Student: A tyrosine sits beside a cluster of serines on the strands of this site, which belongs to a bacterial DUF4304 domain-containing protein. How does a 68-residue minibinder meet it?

The target is MKHEPSSDLLQFLRSKNILPNGYFSLEEPDGTYTFYSVSRSGVLYTLNLEPAALSADDVWEKLDRIQKISREVFEQAQESLWDARRLARGLPTSRELKPVAEQFYKDYTQHYAEGLWKTAARYDEETIRHILNIVCSNLQGGGKNQQAAWDRMFRDLVQAKVFRTQRDI

The starting binder is MSEDEKRKLAALWSRLERLSEMPYESVSDEEVERLRAALEAVEKIDSDLAYSRIQSARMFIYSVDMVR

Here is the predicted structure of the unmutated complex.
């Protein structure tokens, strides 16, 4: 469900030069940090990209603990959160897979079928999808280009007959 | 997953695939709300496939909201 922050919070964030399309951290009483992004529509998102619920009272008590952060800092925190989930599930992290994704893309663009086969044989389907997500996140263009490239690479792996495609769609 | 859950997840993915062919700026608020509703229908399914598709839908909604 979409959650809209109060107009007072949005006005404060603007005064800190955080809106629109901005990012901030909130220092919690225990010294840890909570991270948010603020969309152009004024919605706050958590690191897991769910709308955040912040009350005006909570924010007003914590105004001195709000700091503008860069997109890069937000994305690093986001990657760490996702990698913690992967580690807890026994899955390779994004940090571990970045060089794999780079080598895969090199193999793919060079039409090196044996390299593609080795990647598809080494990793399960969820990890293969994550590798493709990493590859496509580095491509230029909007979601259309990324999705088309993703689908094509996935299809080509299936055609190499080293990867079993799930029939969920 | 149950057959009902599979159907709902397939519906989410089908809608996401169609919307992903559009520039983010071209996606209407109505289309975003329909995607959000499809996402809400599957958010509690606990499987690796569902999680991956749920996160993809979240990223799409976020990306549209960040560029408009």
């Amino acid at each position: 469900m979409k959650h809209e922050p109060s107009s007072d919070l949005l006005q404060f964030l603007r005064s800190k030069n955080i809106l629109p399309n901005g990012y901030f951290s909130l220092e919690e009483p225990d010294g840890t940090y909570t991270f948010y992004s603020v969309s152009r529509s004024g919605v706050l998102y958590t690191l897991n990209l769910e709308p955040a619920a912040l009350s005006a009272d909570d924010v007003w008590e914590k105004l001195d603990r709000i700091q503008k952060i860069s997109r890069e800092v937000f994305e690093q925190a986001q990657e760490s959160l996702w990698d913690a989930r992967r580690l807890a599930r026994g899955l390779p992290t994004s940090r571990e897979l970045k060089p794999v994704a780079e080598q895969f893309y090199k193999d793919y663009t060079q039409h090196y079928a044996e390299g593609l086969w080795k990647t598809a044989a080494r990793y399960d389907e969820e990890t293969i999808r994550h590798i493709l997500n990493i590859v496509c996140s580095n491509l230029q263009g909007g979601g259309k280009n990324q999705q088309a490239a993703w689908d094509r690479m996935f299809r080509d792996l299936v055609q190499a007959k080293v990867f079993r495609t799930q029939r969920d769609i | 997953m149950s057959e009902d859950e599979k159907r709902k997840l397939a519906a989410l993915w089908s809608r996401l695939e169609r919307l992903s062919e559009m520039p983010y700026e071209s996606v209407s608020d109505e289309e975003v709300e329909r995607l959000r509703a499809a996402l809400e229908a599957v958010e509690k399914i606990d499987s690796d496939l569902a999680y991956s598709r749920i996160q993809s839908a979240r990223m799409f909604i976020y990306s549209v909201d960040m560029v408009r």

Tutor: That is the target's Tyr45, touched by Tyr62 and Asp65 on the binder's helix 3. Every contact and outcome here is predicted from computed structures of the pair, not measured. Each mutant is made from the current lead and compared with it, beginning with this design.

Student: What does Asp48Asn/Arg58Ala/Ile61Arg do?

Tutor: It ranks lower. Loop residue Asp48 and helix 3's Arg58 form salt bridges with the target's Arg89 and Glu50, while Ile61 grazes its Tyr45. Losing those charge pairs may matter, but the mutant has no reliable model, and the mutations cannot be separated.

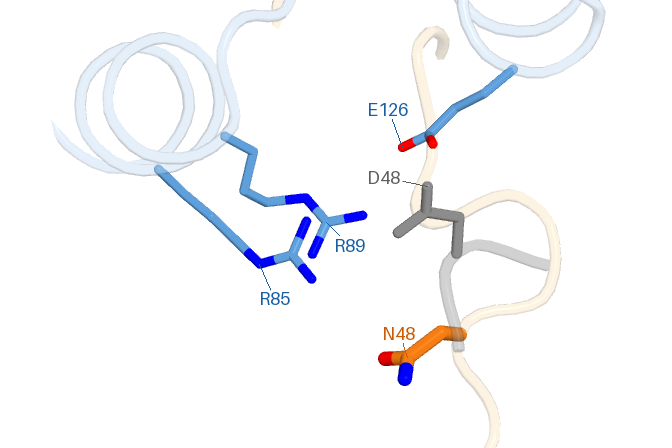
Asp48Asn overlaid on the earlier pose, old side chain gray and new orange, with target Arg85, Arg89 and Glu126 in blue. In every panel, a dashed line is a polar contact in that particular model; a bond that most other predictions lack is treated as absent in the text.

Student: And Tyr62Phe?

Tutor: That is expected to hurt. Tyr62 rests against the target's Ser37, Tyr45 and Leu49 and hydrogen-bonds to Ser37. Phenylalanine lacks the hydroxyl for that bond, a likely cause, though the mutant's placement is uncertain.

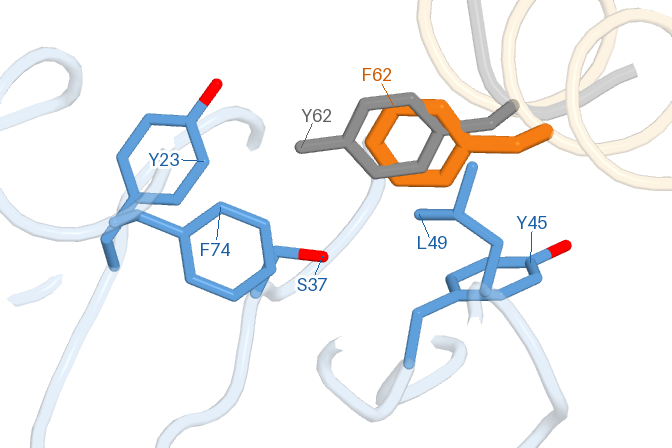
Tyr62Phe beside target Ser37, Tyr45 and Leu49.

Student: What about Tyr62Trp/Asp65Asn?

Tutor: It ranks lower, with no dependable pose. Tryptophan may fit the tyrosine's space poorly, and neutral asparagine may weaken Asp65's hydrogen bonds to the target's Ser39, Ser41 and Tyr45. Either could be responsible.

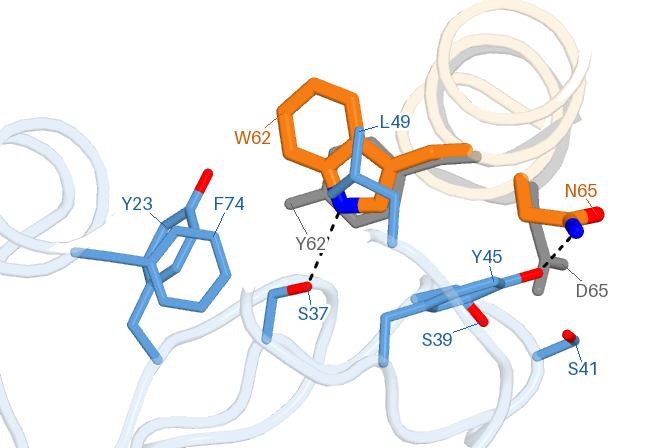
Tyr62Trp/Asp65Asn with target Ser37, Ser39, Ser41 and Tyr45.

Student: How does Tyr62Asp fare?

Tutor: This also ranks lower and cannot be placed confidently. Aspartate is polar but short and ringless, so the position seems to need tyrosine's reach and packing too.

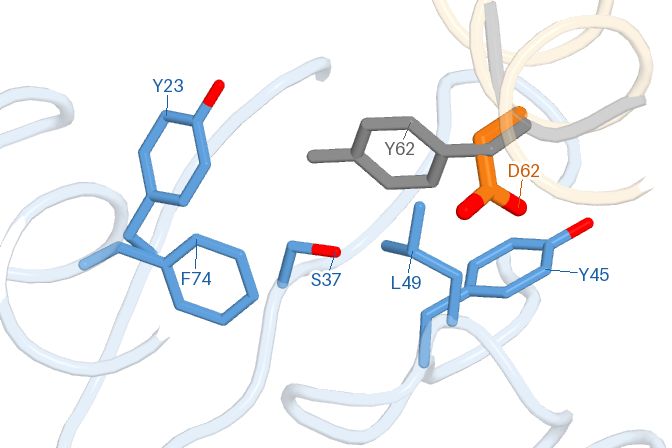
Tyr62Asp overlaid on the earlier pose near target Ser37, Tyr45 and Leu49.

Student: And Glu40Pro/Arg53Met/Arg58Leu?

Tutor: The combination is expected to hurt, and its contacts are unclear. It removes Arg53's like charge near the target's Arg129, but sacrifices Arg58's salt bridge. Glu40 has no stable target contact, yet proline there could disrupt helix 2.

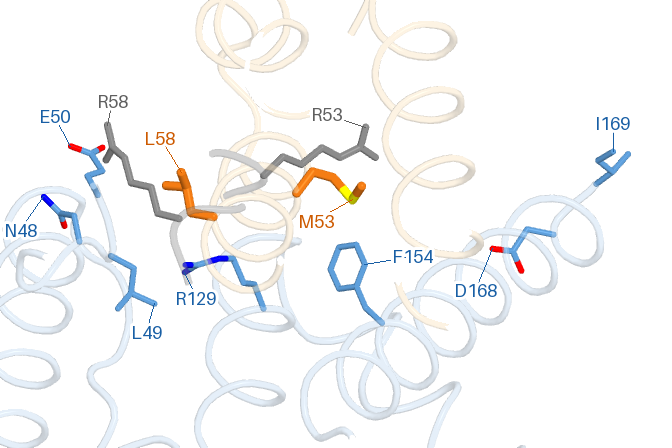
Arg53Met/Arg58Leu with target Leu49, Glu50 and Arg129.

Student: What happens with Asp48Glu?

Tutor: It ranks higher and becomes the current lead. Aspartate pairs with the target's Arg89 but lies near its negative Glu126. Glutamate pairs with Arg85 instead and packs against Leu91 and Glu126, so its extra length probably eases the repulsion. The binder's Met66 meanwhile loses a backbone hydrogen bond to target Arg40.

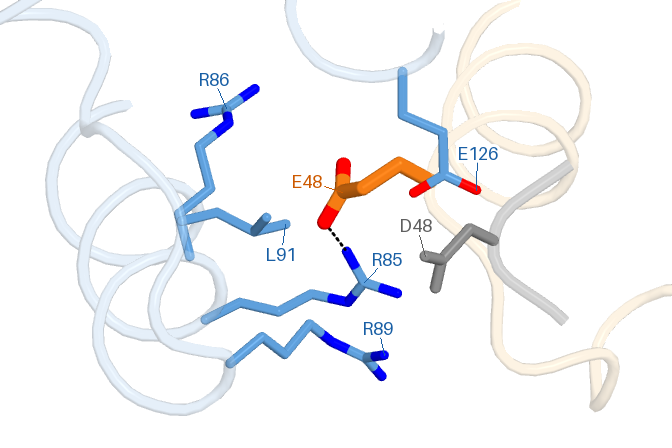
Asp48Glu among target Arg85, Arg89, Leu91 and Glu126.

Student: How about Tyr51Ala?

Tutor: That ranks lower. In the current lead, this helix 3 tyrosine lies against the target's Trp82 and Arg85 and hydrogen-bonds to Trp82. Alanine presumably leaves that surface uncovered, although no trustworthy pose shows it.

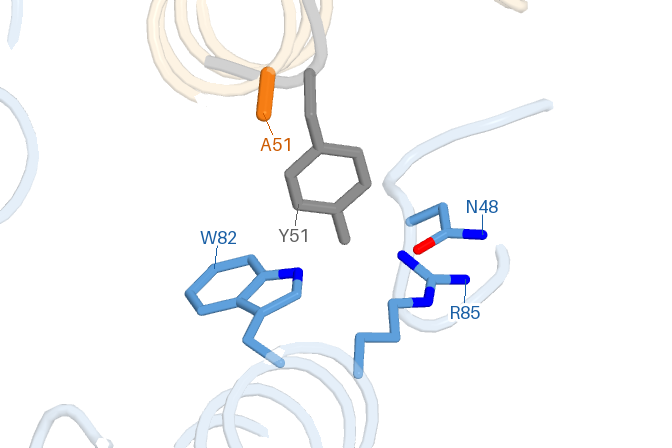
Tyr51Ala beside target Asn48, Trp82 and Arg85.

Student: And Tyr24Pro?

Tutor: It is expected to hurt. This loop tyrosine has no consistent target contact here, and the mutant's pose is uncertain, so contacts offer no explanation. Proline might distort the loop.

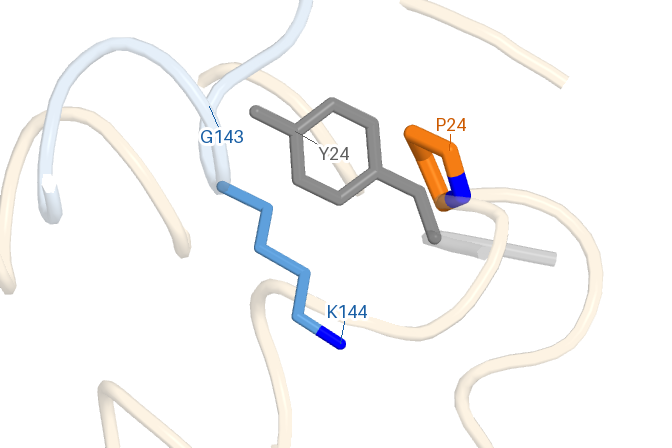
Tyr24Pro near target Gly143 and Lys144.

Student: What does Glu21Pro/Met22His change?

Tutor: The ranking is about level, so the current lead stays. Position 21, ending helix 1, brushes the target's Lys144 before and after, and the new loop histidine adds only another glancing touch there.

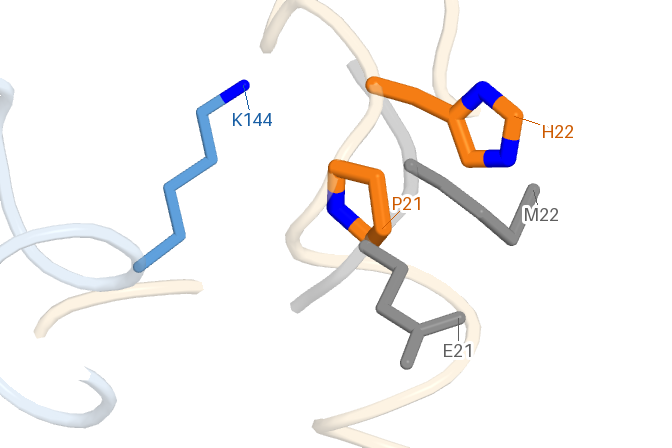
Glu21Pro/Met22His near target Lys144.

Student: And Trp13Ser/Met66Arg?

Tutor: This ranks far higher, and both mutations carry forward. On helix 3, Arg66 keeps methionine's packing and backbone hydrogen bond with the target's Asn21, adding hydrogen bonds to its Tyr23, Ser37 and Asn21 backbone. The binder's Arg66 and Arg68 also gain backbone bonds to target Arg40. On helix 1, Ser13 loses tryptophan's faint contact with target Gln147. A long hydrogen-bond donor plausibly suits these polar strands, but neither mutation is tested alone.

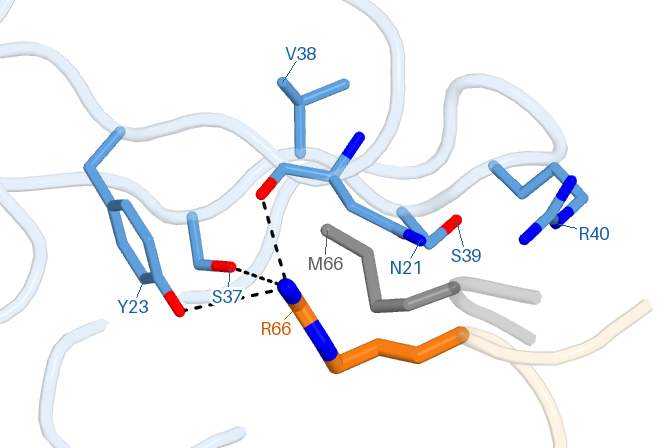
Met66Arg with target Asn21, Tyr23, Ser37 and Arg40.

Student: What about Glu33Trp/Arg66Thr?

Tutor: It ranks far lower. Threonine retains only the packing against target Asn21. The binder also loses Arg68's bond to Arg40 and Asp65's packing against Ser39, though Tyr51 gains packing against Trp82. Position 33, on helix 2, makes no lasting contact either way, which points to the lost arginine without proving it.

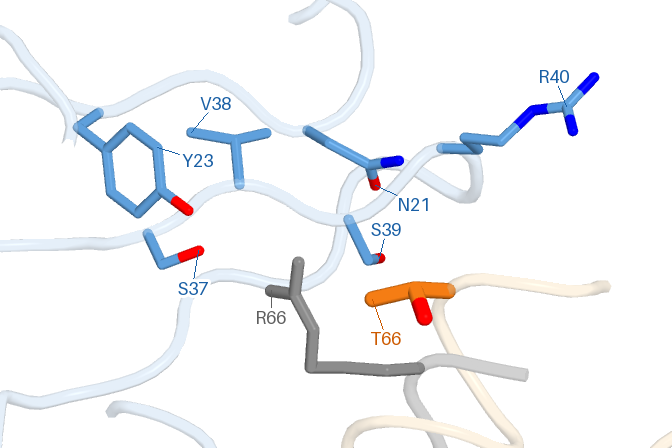
Arg66Thr with target Asn21, Tyr23, Ser37 and Arg40.

Student: How does Arg36Ile/Tyr62Phe do?

Tutor: The pair is expected to hurt. Phe62 keeps the ring's packing, but both it and Arg66 lose their hydrogen bonds to target Ser37. Position 36, on helix 2, stays out of steady contact. Together with Tyr62Phe alone, this suggests the hydroxyl matters.

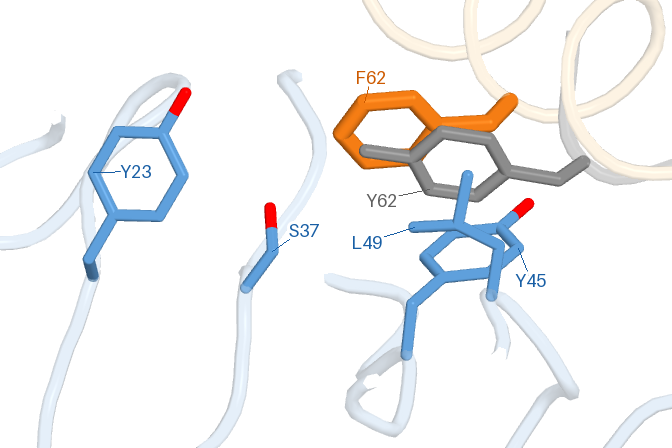
Tyr62Phe with target Tyr23, Ser37, Tyr45 and Leu49.

Student: And Leu49Gly/Gln55Phe/Ser56Asn?

Tutor: That ranks higher and is the new current lead. On helix 3, Gln55 only skims the target's Asn48 and Trp82, whereas phenylalanine packs against both and against target Leu49, plausibly covering a partly nonpolar patch. Asn56 hydrogen-bonds to target Asn133, where serine had no regular partner, and Gly49 in the binder's loop now grazes Glu126. On helix 1, Leu16 gains packing with the target's Gln147, Glu17 a salt bridge with Arg155, and Ser20 a hydrogen bond with Asp151, while Arg68 loses its backbone bond. The credit belongs to the set.

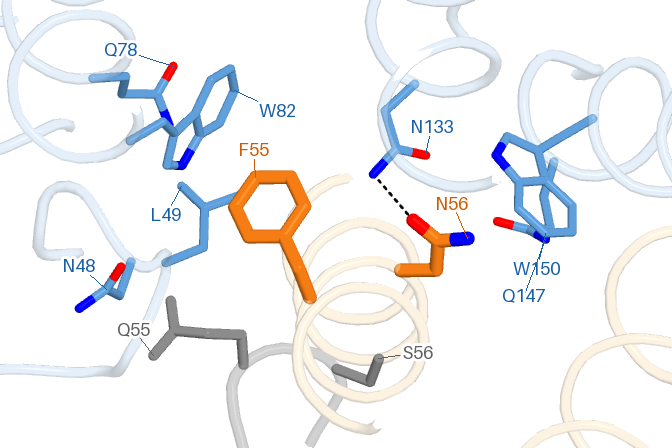
Gln55Phe/Ser56Asn with target Asn48, Leu49, Trp82 and Asn133.

Student: What comes of Leu16Val/Glu48Arg?

Tutor: It is expected to hurt a great deal. The shorter valine loses target Gln147. Glu48 by now packs against target Arg89, whereas arginine only brushes Asp124 and Glu126, and the binder's Asn56 loses its bond to Asn133. Repulsion from the target's arginines could contribute, as could the lost packing.

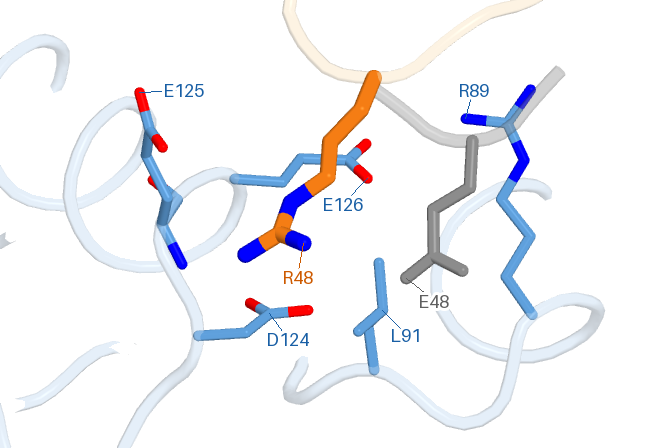
Glu48Arg near target Arg89, Asp124 and Glu126.

Student: And Asp65Val?

Tutor: This mutant ranks far lower, with no convincing placement. Valine's side chain cannot accept hydrogen bonds from the target's Ser39, Ser41 and Tyr45, probably leaving those hydroxyls without a partner.

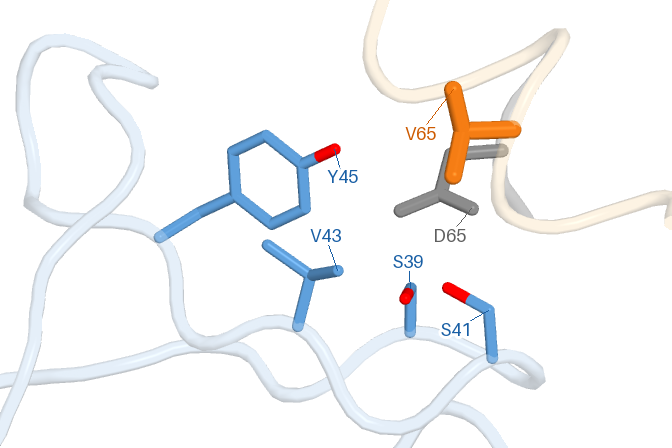
Asp65Val overlaid on the earlier pose beside target Ser39, Ser41 and Tyr45.

Student: What about Asp4Glu/Val67Glu?

Tutor: It makes little difference and is not kept. Position 4, on helix 1, has no stable contact either way. On helix 3, Glu67 turns valine's light touch on target Arg40 into a backbone hydrogen bond, and Arg66 gains packing against target Ser39. Added contacts need not raise the ranking.

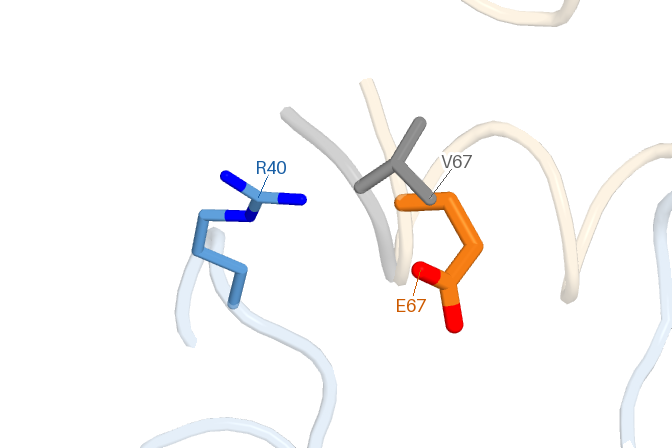
Val67Glu beside target Arg40.

Student: And Arg58Lys?

Tutor: Lysine ranks lower. It keeps the salt bridge and packing with the target's Glu50 but loses its Leu49, although the binder's Phe60 gains contact with Gln147. Arginine's longer, flat-ended side chain seems to offer more than charge.

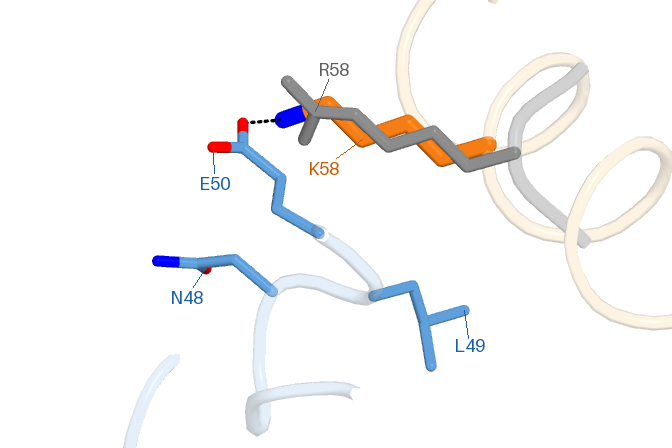
Arg58Lys with target Asn48, Leu49 and Glu50.

Student: Which design comes out best overall?

Tutor: The one carrying Trp13Ser/Asp48Glu/Leu49Gly/Gln55Phe/Ser56Asn/Met66Arg. It ranks far higher than the start, and its interface is confidently predicted.

Its sequence is MSEDEKRKLAALSSRLERLSEMPYESVSDEEVERLRAALEAVEKIDSEGAYSRIFNARMFIYSVDRVR

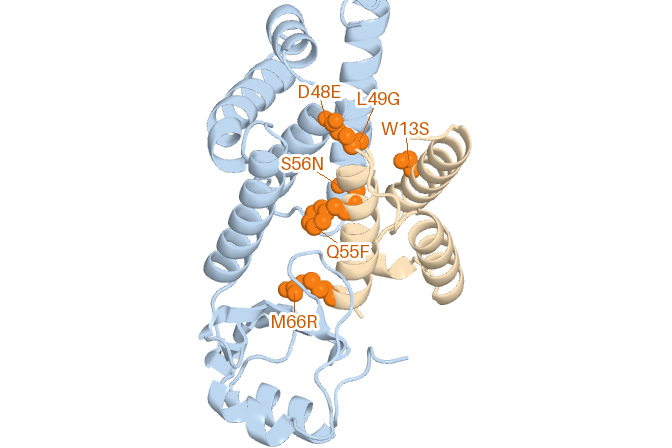
The final complex, target pale blue and binder pale orange, with side chains that differ from the start as orange spheres.

Student: So what does this target want from a binder?

Tutor: The predictions favor an interface carried by helix 3, with hydrogen-bonding partners for the target's strands: Tyr62 with both ring and hydroxyl, Asp65 accepting from Ser39, Ser41 and Tyr45, and probably Arg66 reaching Tyr23 and Ser37. They also favor Tyr51 against the target's Trp82, Arg58 spanning its Leu49 and Glu50, and glutamate at binder position 48 near its arginines. An aromatic Phe55, a polar Asn56 and helix 1's Leu16 look useful, though the evidence comes from combined mutations.

They disfavor replacing Tyr62, making position 65 nonpolar, trimming Tyr51 to alanine, swapping Arg58 for lysine and putting proline at 24. With less certainty, they also argue against a short side chain at 66 or a positive one at 48.